The target is a UBC core domain-containing protein from Ochrophyta.

Target sequence: MKGTKGSLYEGETYRLRVQFPPNYPTEPPSAYFLQPTPRHEHVYTNGDICLSLLGKDWRPNMTAQSIAMSILSILSGAGRKSLPMDNAAHAQNKPGQKQDDWVYHDDNC

Starting minibinder sequence: LSKKELKILEEIIEEFAEFSEDLKDFFEENMDEIHEFIKKRAKERKGKDGKFSFDEIDFILDEWLAKKGTFEFMI

The two are predicted to dock like this:
């Protein structure tokens, strides 16, 4: 798959920041978009990404490449540009925090 | 590094290039450091004749990335 070709984001470029915690790979990296962020039902306007692989579904045999590929996949699969339902509440936070107590609103999150 | 291992590393870097050209440039700028890191891991396998597989090189490169702490790339 070539980046976001054929998706709603074709021709658009976004910057990602990845941070590795001291106990990586036991814990997942944090990954979030810097401004400007894509408009996506799984991407908060603060840059956070609603992706369970960044939290509860992380496995220590995964890599930063695994995360990047998953982010591309959710962008490529979007049917419309929208925001998460809880964006107003969540986007007030500083991006890149641990995914404790996040509410995932569908199975792809 | 063997010729096979160098080809594997090149293929992994090209996979990153599929989604981020500036990440490819980052790897290429640090290629000497990456080669030394892989050589260090090979010495830790002292007494084995085995060459690193694709998955092993992929994981070693991920470990090298993680030692940077934070990085950014365009997607």
């Amino acid at each position: 798959m070539k980046g976001t070709k054929g998706s709603l984001y074709e021709g658009e470029t976004y910057r990602l920041r990845v941070q590795f915690p001291p106990n990586y790979p036991t814990e997942p990296p944090s990954a979030y978009f810097l401004q400007p962020t894509p408009r996506h039902e799984h991407v908060y306007t603060n840059g956070d990404i609603c992706l369970s692989l960044l939290g509860k579904d992380w496995r220590p045999n995964m890599t930063a490449q695994s995360i990047a590929m998953s982010i591309l996949s959710i962008l490529s699969g979007a049917g419309r540009k929208s925001l998460p339902m809880d964006n107003a509440a969540h986007a007030q936070n500083k991006p890149g925090q641990k995914q404790d107590d996040w509410v995932y609103h569908d199975d792809n999150c | 590094l063997s010729k096979k291992e160098l080809k594997i590393l090149e293929e992994i870097i090209e996979e990153f290039a599929e989604f981020s050209e500036d990440l490819k440039d980052f790897f290429e700028e640090n290629m000497d450091e990456i080669h030394e890191f892989i050589k260090k891991r090979a010495k830790e396998r002292k007494g084995k004749d085995g060459k690193f597989s694709f998955d092993e090189i992929d994981f070693i490169l991920d470990e090298w990335l993680a030692k940077k702490g934070t990085f950014e790339f365009m997607i």

All structures and binding changes described here were computed, not measured in the lab.

## Mutant 1: E72F+F73Y

E72F+F73Y was a poorer predicted binder than the starting design. Binder E72 had formed a salt bridge with target R17, which the uncharged phenylalanine only grazed. Binder Y73 still touched target L16 but lost the backbone hydrogen bond to it and the contact with target A68. Either replacement could have been responsible, and the starting design remained the current lead.

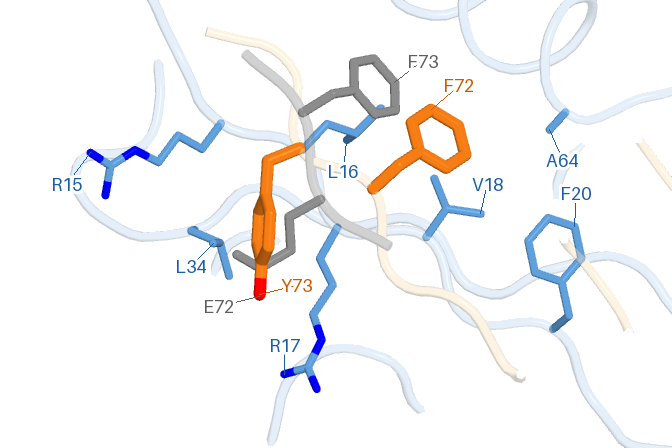
E72F+F73Y near target R15, L16 and R17, with old side chains in gray, new ones in orange and target residues in blue. Here and below, any dashes link polar atoms that lie close in one sampled model; the text counts only contacts that most of the models share.

## Mutant 2: F16Y+M74F

F16Y+M74F improved predicted binding and became the current lead. Binder Y16 lay against target Q65, as the phenylalanine had. On the binder's strand, M74 had touched target T13, Y14 and R15, whereas F74 kept only R15. Its neighbours F73 and I75 gained contacts with target V18 and A68, respectively, so the strand may have settled more snugly.

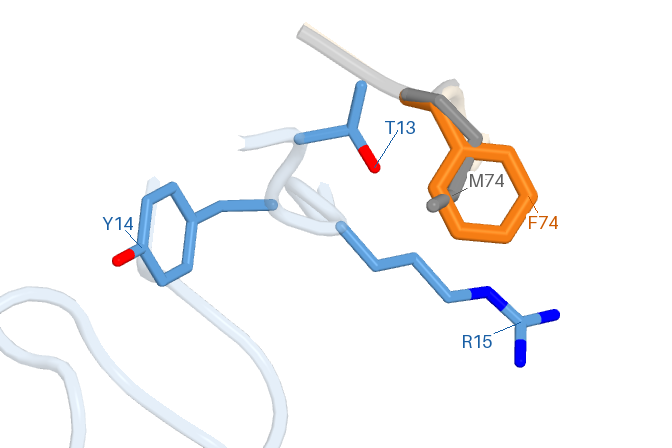
M74F beside target T13, Y14 and R15.

## Mutant 3: E18L+F19G

E18L+F19G was expected to hurt and was dropped. In the binder's first helix, F19 had covered target helix residues Q65, A68, M69 and L72. Glycine, lacking a side chain, gave up that patch, and binder L18 reaching target A68 apparently did not compensate.

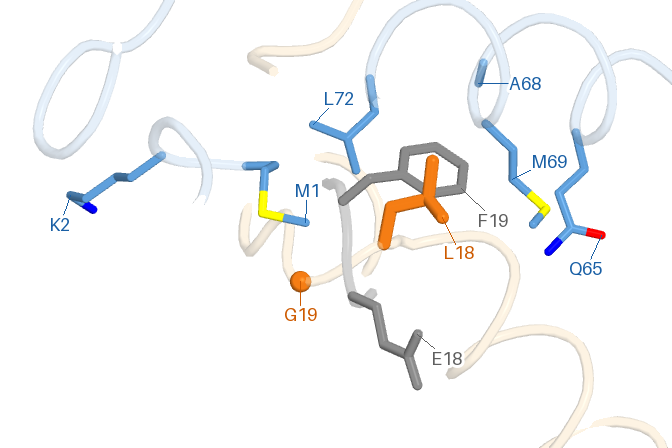
E18L+F19G with target Q65, A68, M69 and L72.

## Mutant 4: D62E

D62E sharply reduced predicted binding. In the binder's third helix, D62 had hydrogen-bonded to target Y24 and the backbone of target A64. Glutamate kept both bonds, although binder I75 lost target A68. The longer side chain may have shifted the fit, but the contacts did not explain so large a drop.

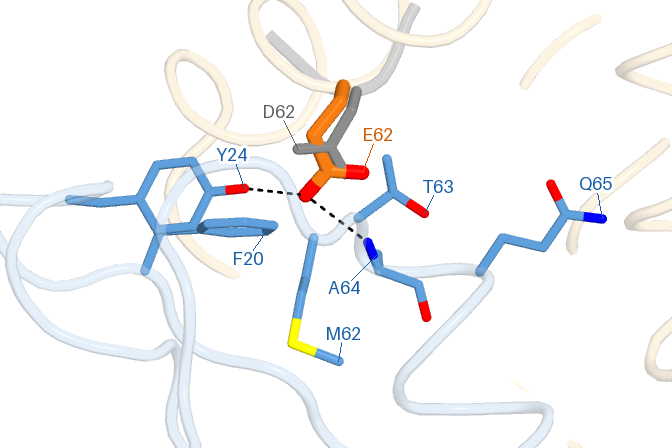
D62E with target Y24, T63 and A64.

## Mutant 5: D62V+G69F

D62V+G69F was predicted to be very harmful. The binder could not be placed reliably on the target, leaving its new contacts unknown. Valine cannot make aspartate's side-chain hydrogen bonds, and phenylalanine may have strained the loop where binder G69 had bonded to the backbone of target F20.

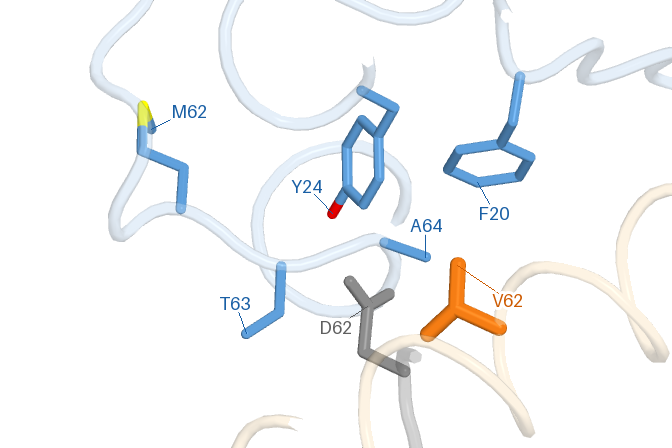
D62V with target F20, Y24 and A64.

## Mutant 6: D62N+F71Y

D62N+F71Y was a far poorer predicted binder than the current lead. Binder N62 kept the hydrogen bond to target A64 but lost target Y24, while binder Y71 retained the backbone bond to target V18. Removing the charge at 62 or bringing a hydroxyl near nonpolar residues at 71 could each have been costly.

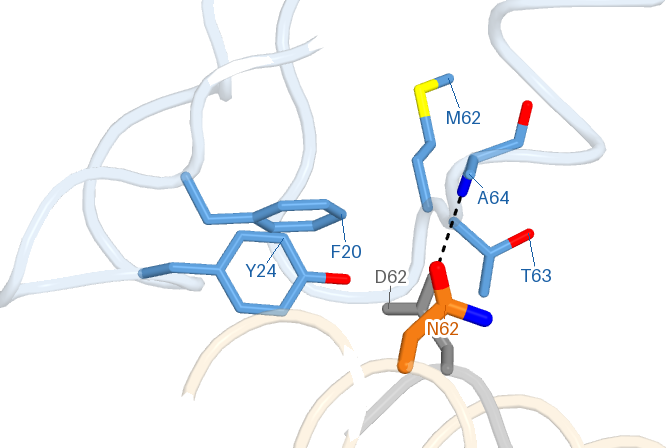
D62N near target Y24, T63 and A64.

## Mutant 7: I75N

With I75N, predicted binding was greatly reduced. The binder's terminal isoleucine had rested against target A68 and L72. Asparagine kept the backbone bond to target Y14 but lay against target M1 and K2 instead, and binder F19 and F73 also lost packing. A polar amide probably could not anchor the strand's end to this hydrophobic surface.

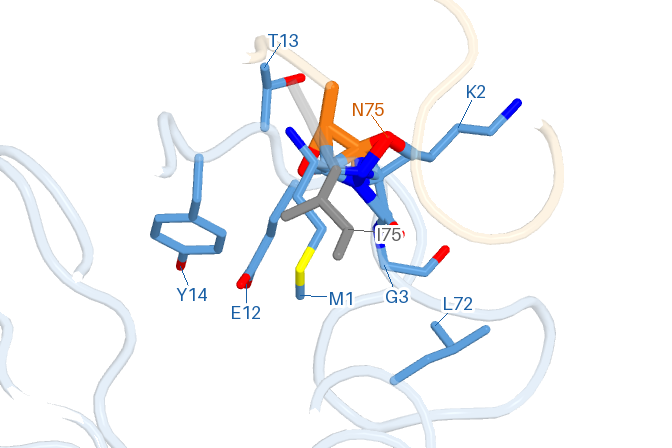
I75N with target M1, K2, Y14 and L72.

## Mutant 8: F19R+F73N

F19R+F73N was expected to hurt badly, and no dependable arrangement of the complex emerged. Binder F19 and F73 had both touched target A68, with F73 also covering target L16 and V18. Charged and polar side chains likely suited this nonpolar region poorly, though their separate effects were unknown.

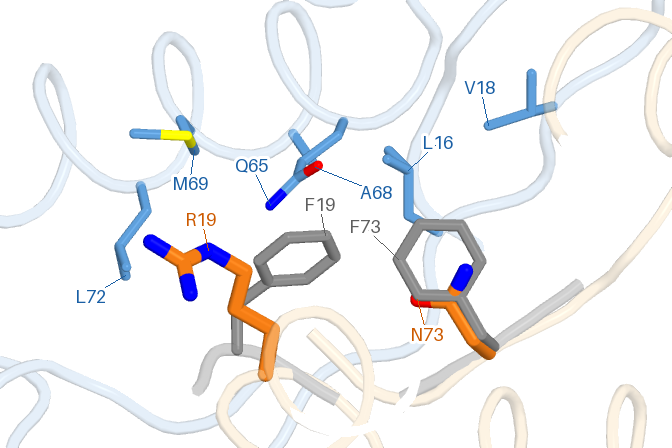
F19R+F73N with target L16, V18, A68 and L72.

## Mutant 9: E72W

E72W was predicted to be strongly harmful. In the current lead, binder E72 formed salt bridges with target R15 and R17. Tryptophan still touched both arginines and target L34 but could not pair with the charges, suggesting that charge mattered more than bulk here.

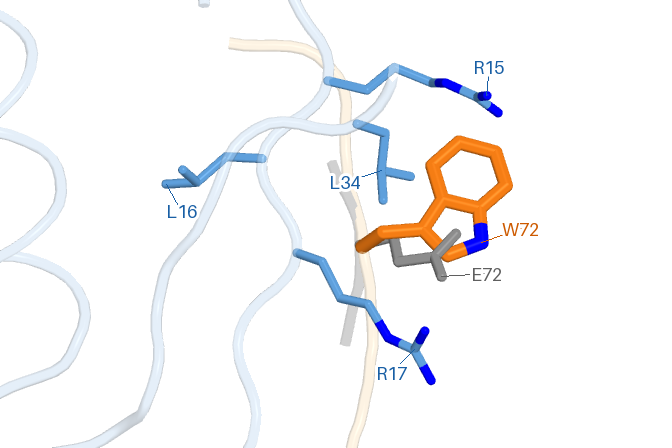
E72W beside target R15, R17 and L34.

## Mutant 10: F71I

F71I gave a better predicted binder and became the current lead. In the preceding lead, binder F71 had made a backbone bond to target V18 without steady packing. Isoleucine kept the bond and nestled against target V18 and F20. Its branched shape, which generally suits strands, may have fitted this spot better than a ring.

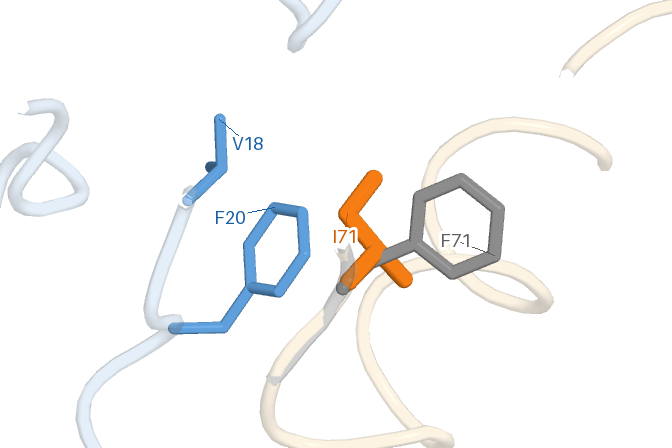
F71I beside target V18 and F20.

## Mutant 11: I75N

I75N, now made in the new lead, again cut predicted binding steeply. Binder position 75 lost its contacts with target L16, A68 and L72, and this time its backbone bond to target Y14 too. New contacts with target K2 and T13 seemed a poor substitute for hydrophobic burial.

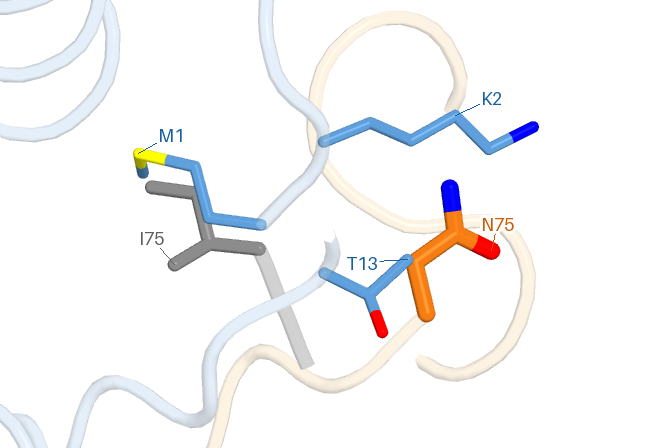
I75N near target M1, K2 and T13, with the old binder laid onto the new pose.

## Mutant 12: Y16F

The reversion Y16F reduced predicted binding, so tyrosine stayed. Either ring touched target Q65, but with phenylalanine, binder F59 lost target P25 and binder I75 lost target L16. This isolated a predicted benefit of the hydroxyl, although the local contacts did not show why.

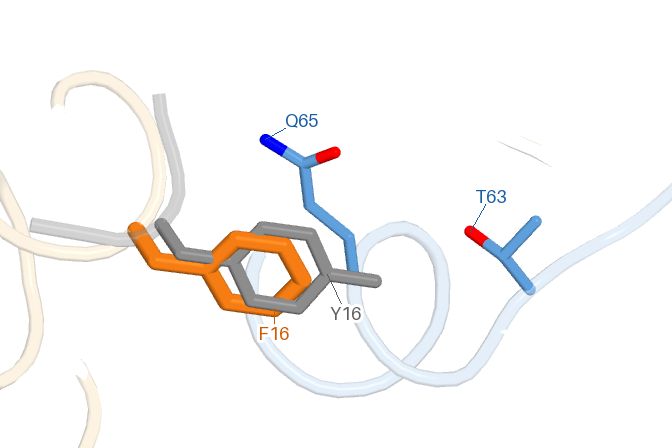
Y16F near target T63 and Q65.

## Mutant 13: D62S+I75N

D62S+I75N was a much poorer predicted binder. Binder S62 preserved the hydrogen bonds to target Y24 and A64 but no longer packed against Y24. Binder N75 again abandoned target Y14, L16, A68 and L72. Since I75N alone had fared so badly, serine's own effect could not be judged.

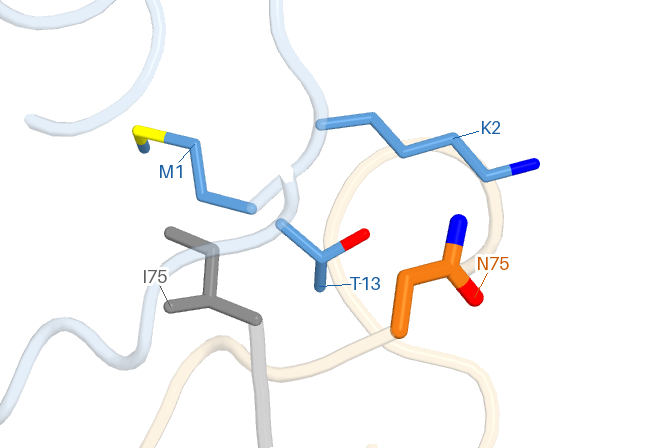
I75N with target M1, K2 and T13, the old binder overlaid on the new pose.

## Mutant 14: L65F+I75M

L65F+I75M was predicted to be harmful. Binder F65 leaned on target A64, which leucine had only brushed. Binder M75 kept the isoleucine's contacts and added target I71, but binder F19 lost target L72. The bulkier ring or the longer, more flexible methionine may have disturbed nearby packing.

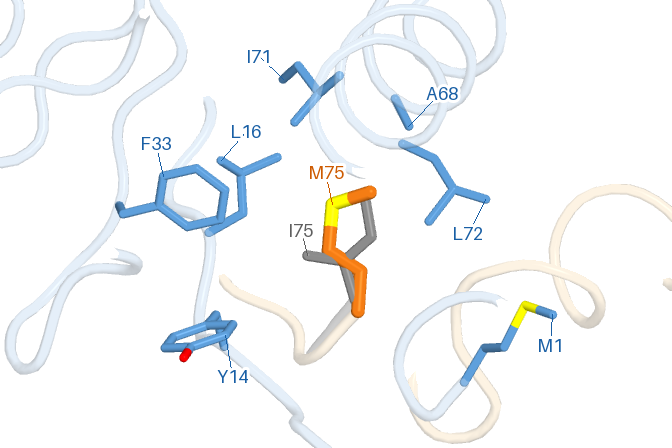
I75M among target L16, A68, I71 and L72.

## Mutant 15: A42G

A42G left predicted binding essentially unchanged and was not kept. This position in the binder's second helix made no lasting target contact with either residue, which probably explained its tolerance.

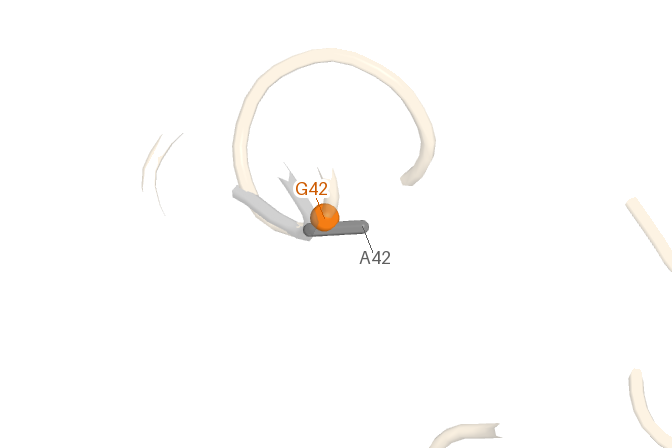
A42G, with no target residue close enough to be drawn.

## Mutant 16: I71L

I71L was predicted to be harmless but no real gain, so the current lead kept isoleucine. Leucine retained the backbone bond to target V18 and the contact with target F20, while losing the packing against V18. Either aliphatic shape appeared adequate, so branching next to the backbone was probably not essential.

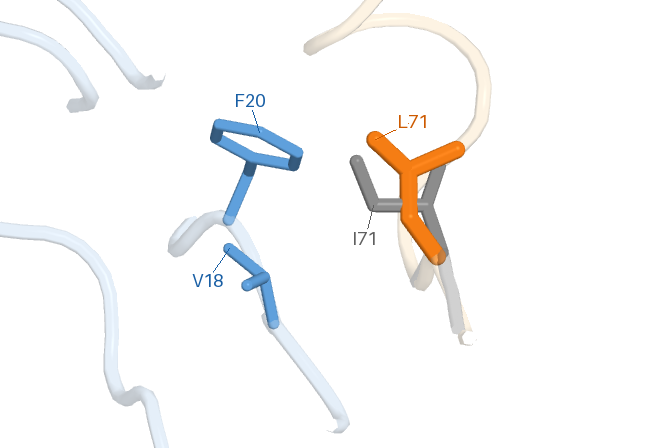
I71L beside target V18 and F20.

## Mutant 17: E63L

E63L was expected to help and was carried forward. In the binder's third helix, E63 had made no persistent target contact, whereas leucine reached target P25, plausibly extending the hydrophobic interface over the proline ring. Binder F73 gained target A64 and binder I75 gained target I71. In exchange, binder E15 and F19 lost target Q65, and binder E72 lost target L34.

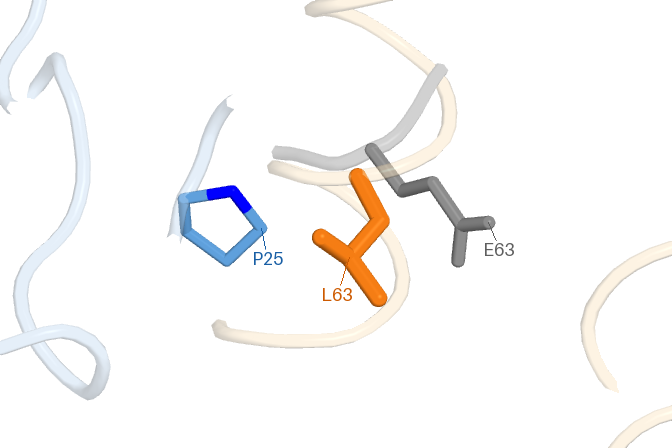
E63L beside target P25.

## The final design

The best design carried F16Y+E63L+F71I+M74F. It was a far better predicted binder than the start, with a confidently modelled interface.

Final sequence: LSKKELKILEEIIEEYAEFSEDLKDFFEENMDEIHEFIKKRAKERKGKDGKFSFDEIDFILDLWLAKKGTIEFFI

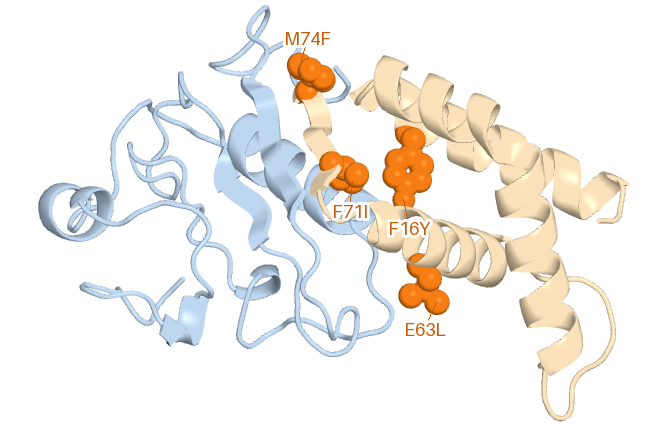
The final complex, with the target in pale blue, the binder in pale orange and side chains that differ from the start as orange spheres.

The predictions favored a binder whose residues 69, 71, 73 and 75 paired backbone to backbone with target F20, V18, L16 and Y14. Along that strand, they preferred isoleucine or leucine at 71, glutamate at 72 facing target R15 and R17, and isoleucine at 75 against target L16, A68 and L72. Binder F19 and F73 completed the hydrophobic cover, though neither was replaced alone, and the contribution of binder F74 was never isolated. On the binder's helices, the predictions favored tyrosine at 16, leucine at 63 over target P25, and aspartate at 62 bonding to target Y24 and A64.

They disfavored a polar residue at binder position 75, an aromatic in place of the charge at 72, and even the conservative step to glutamate at 62. Mutants that removed binder F19 or F73 also fared worse.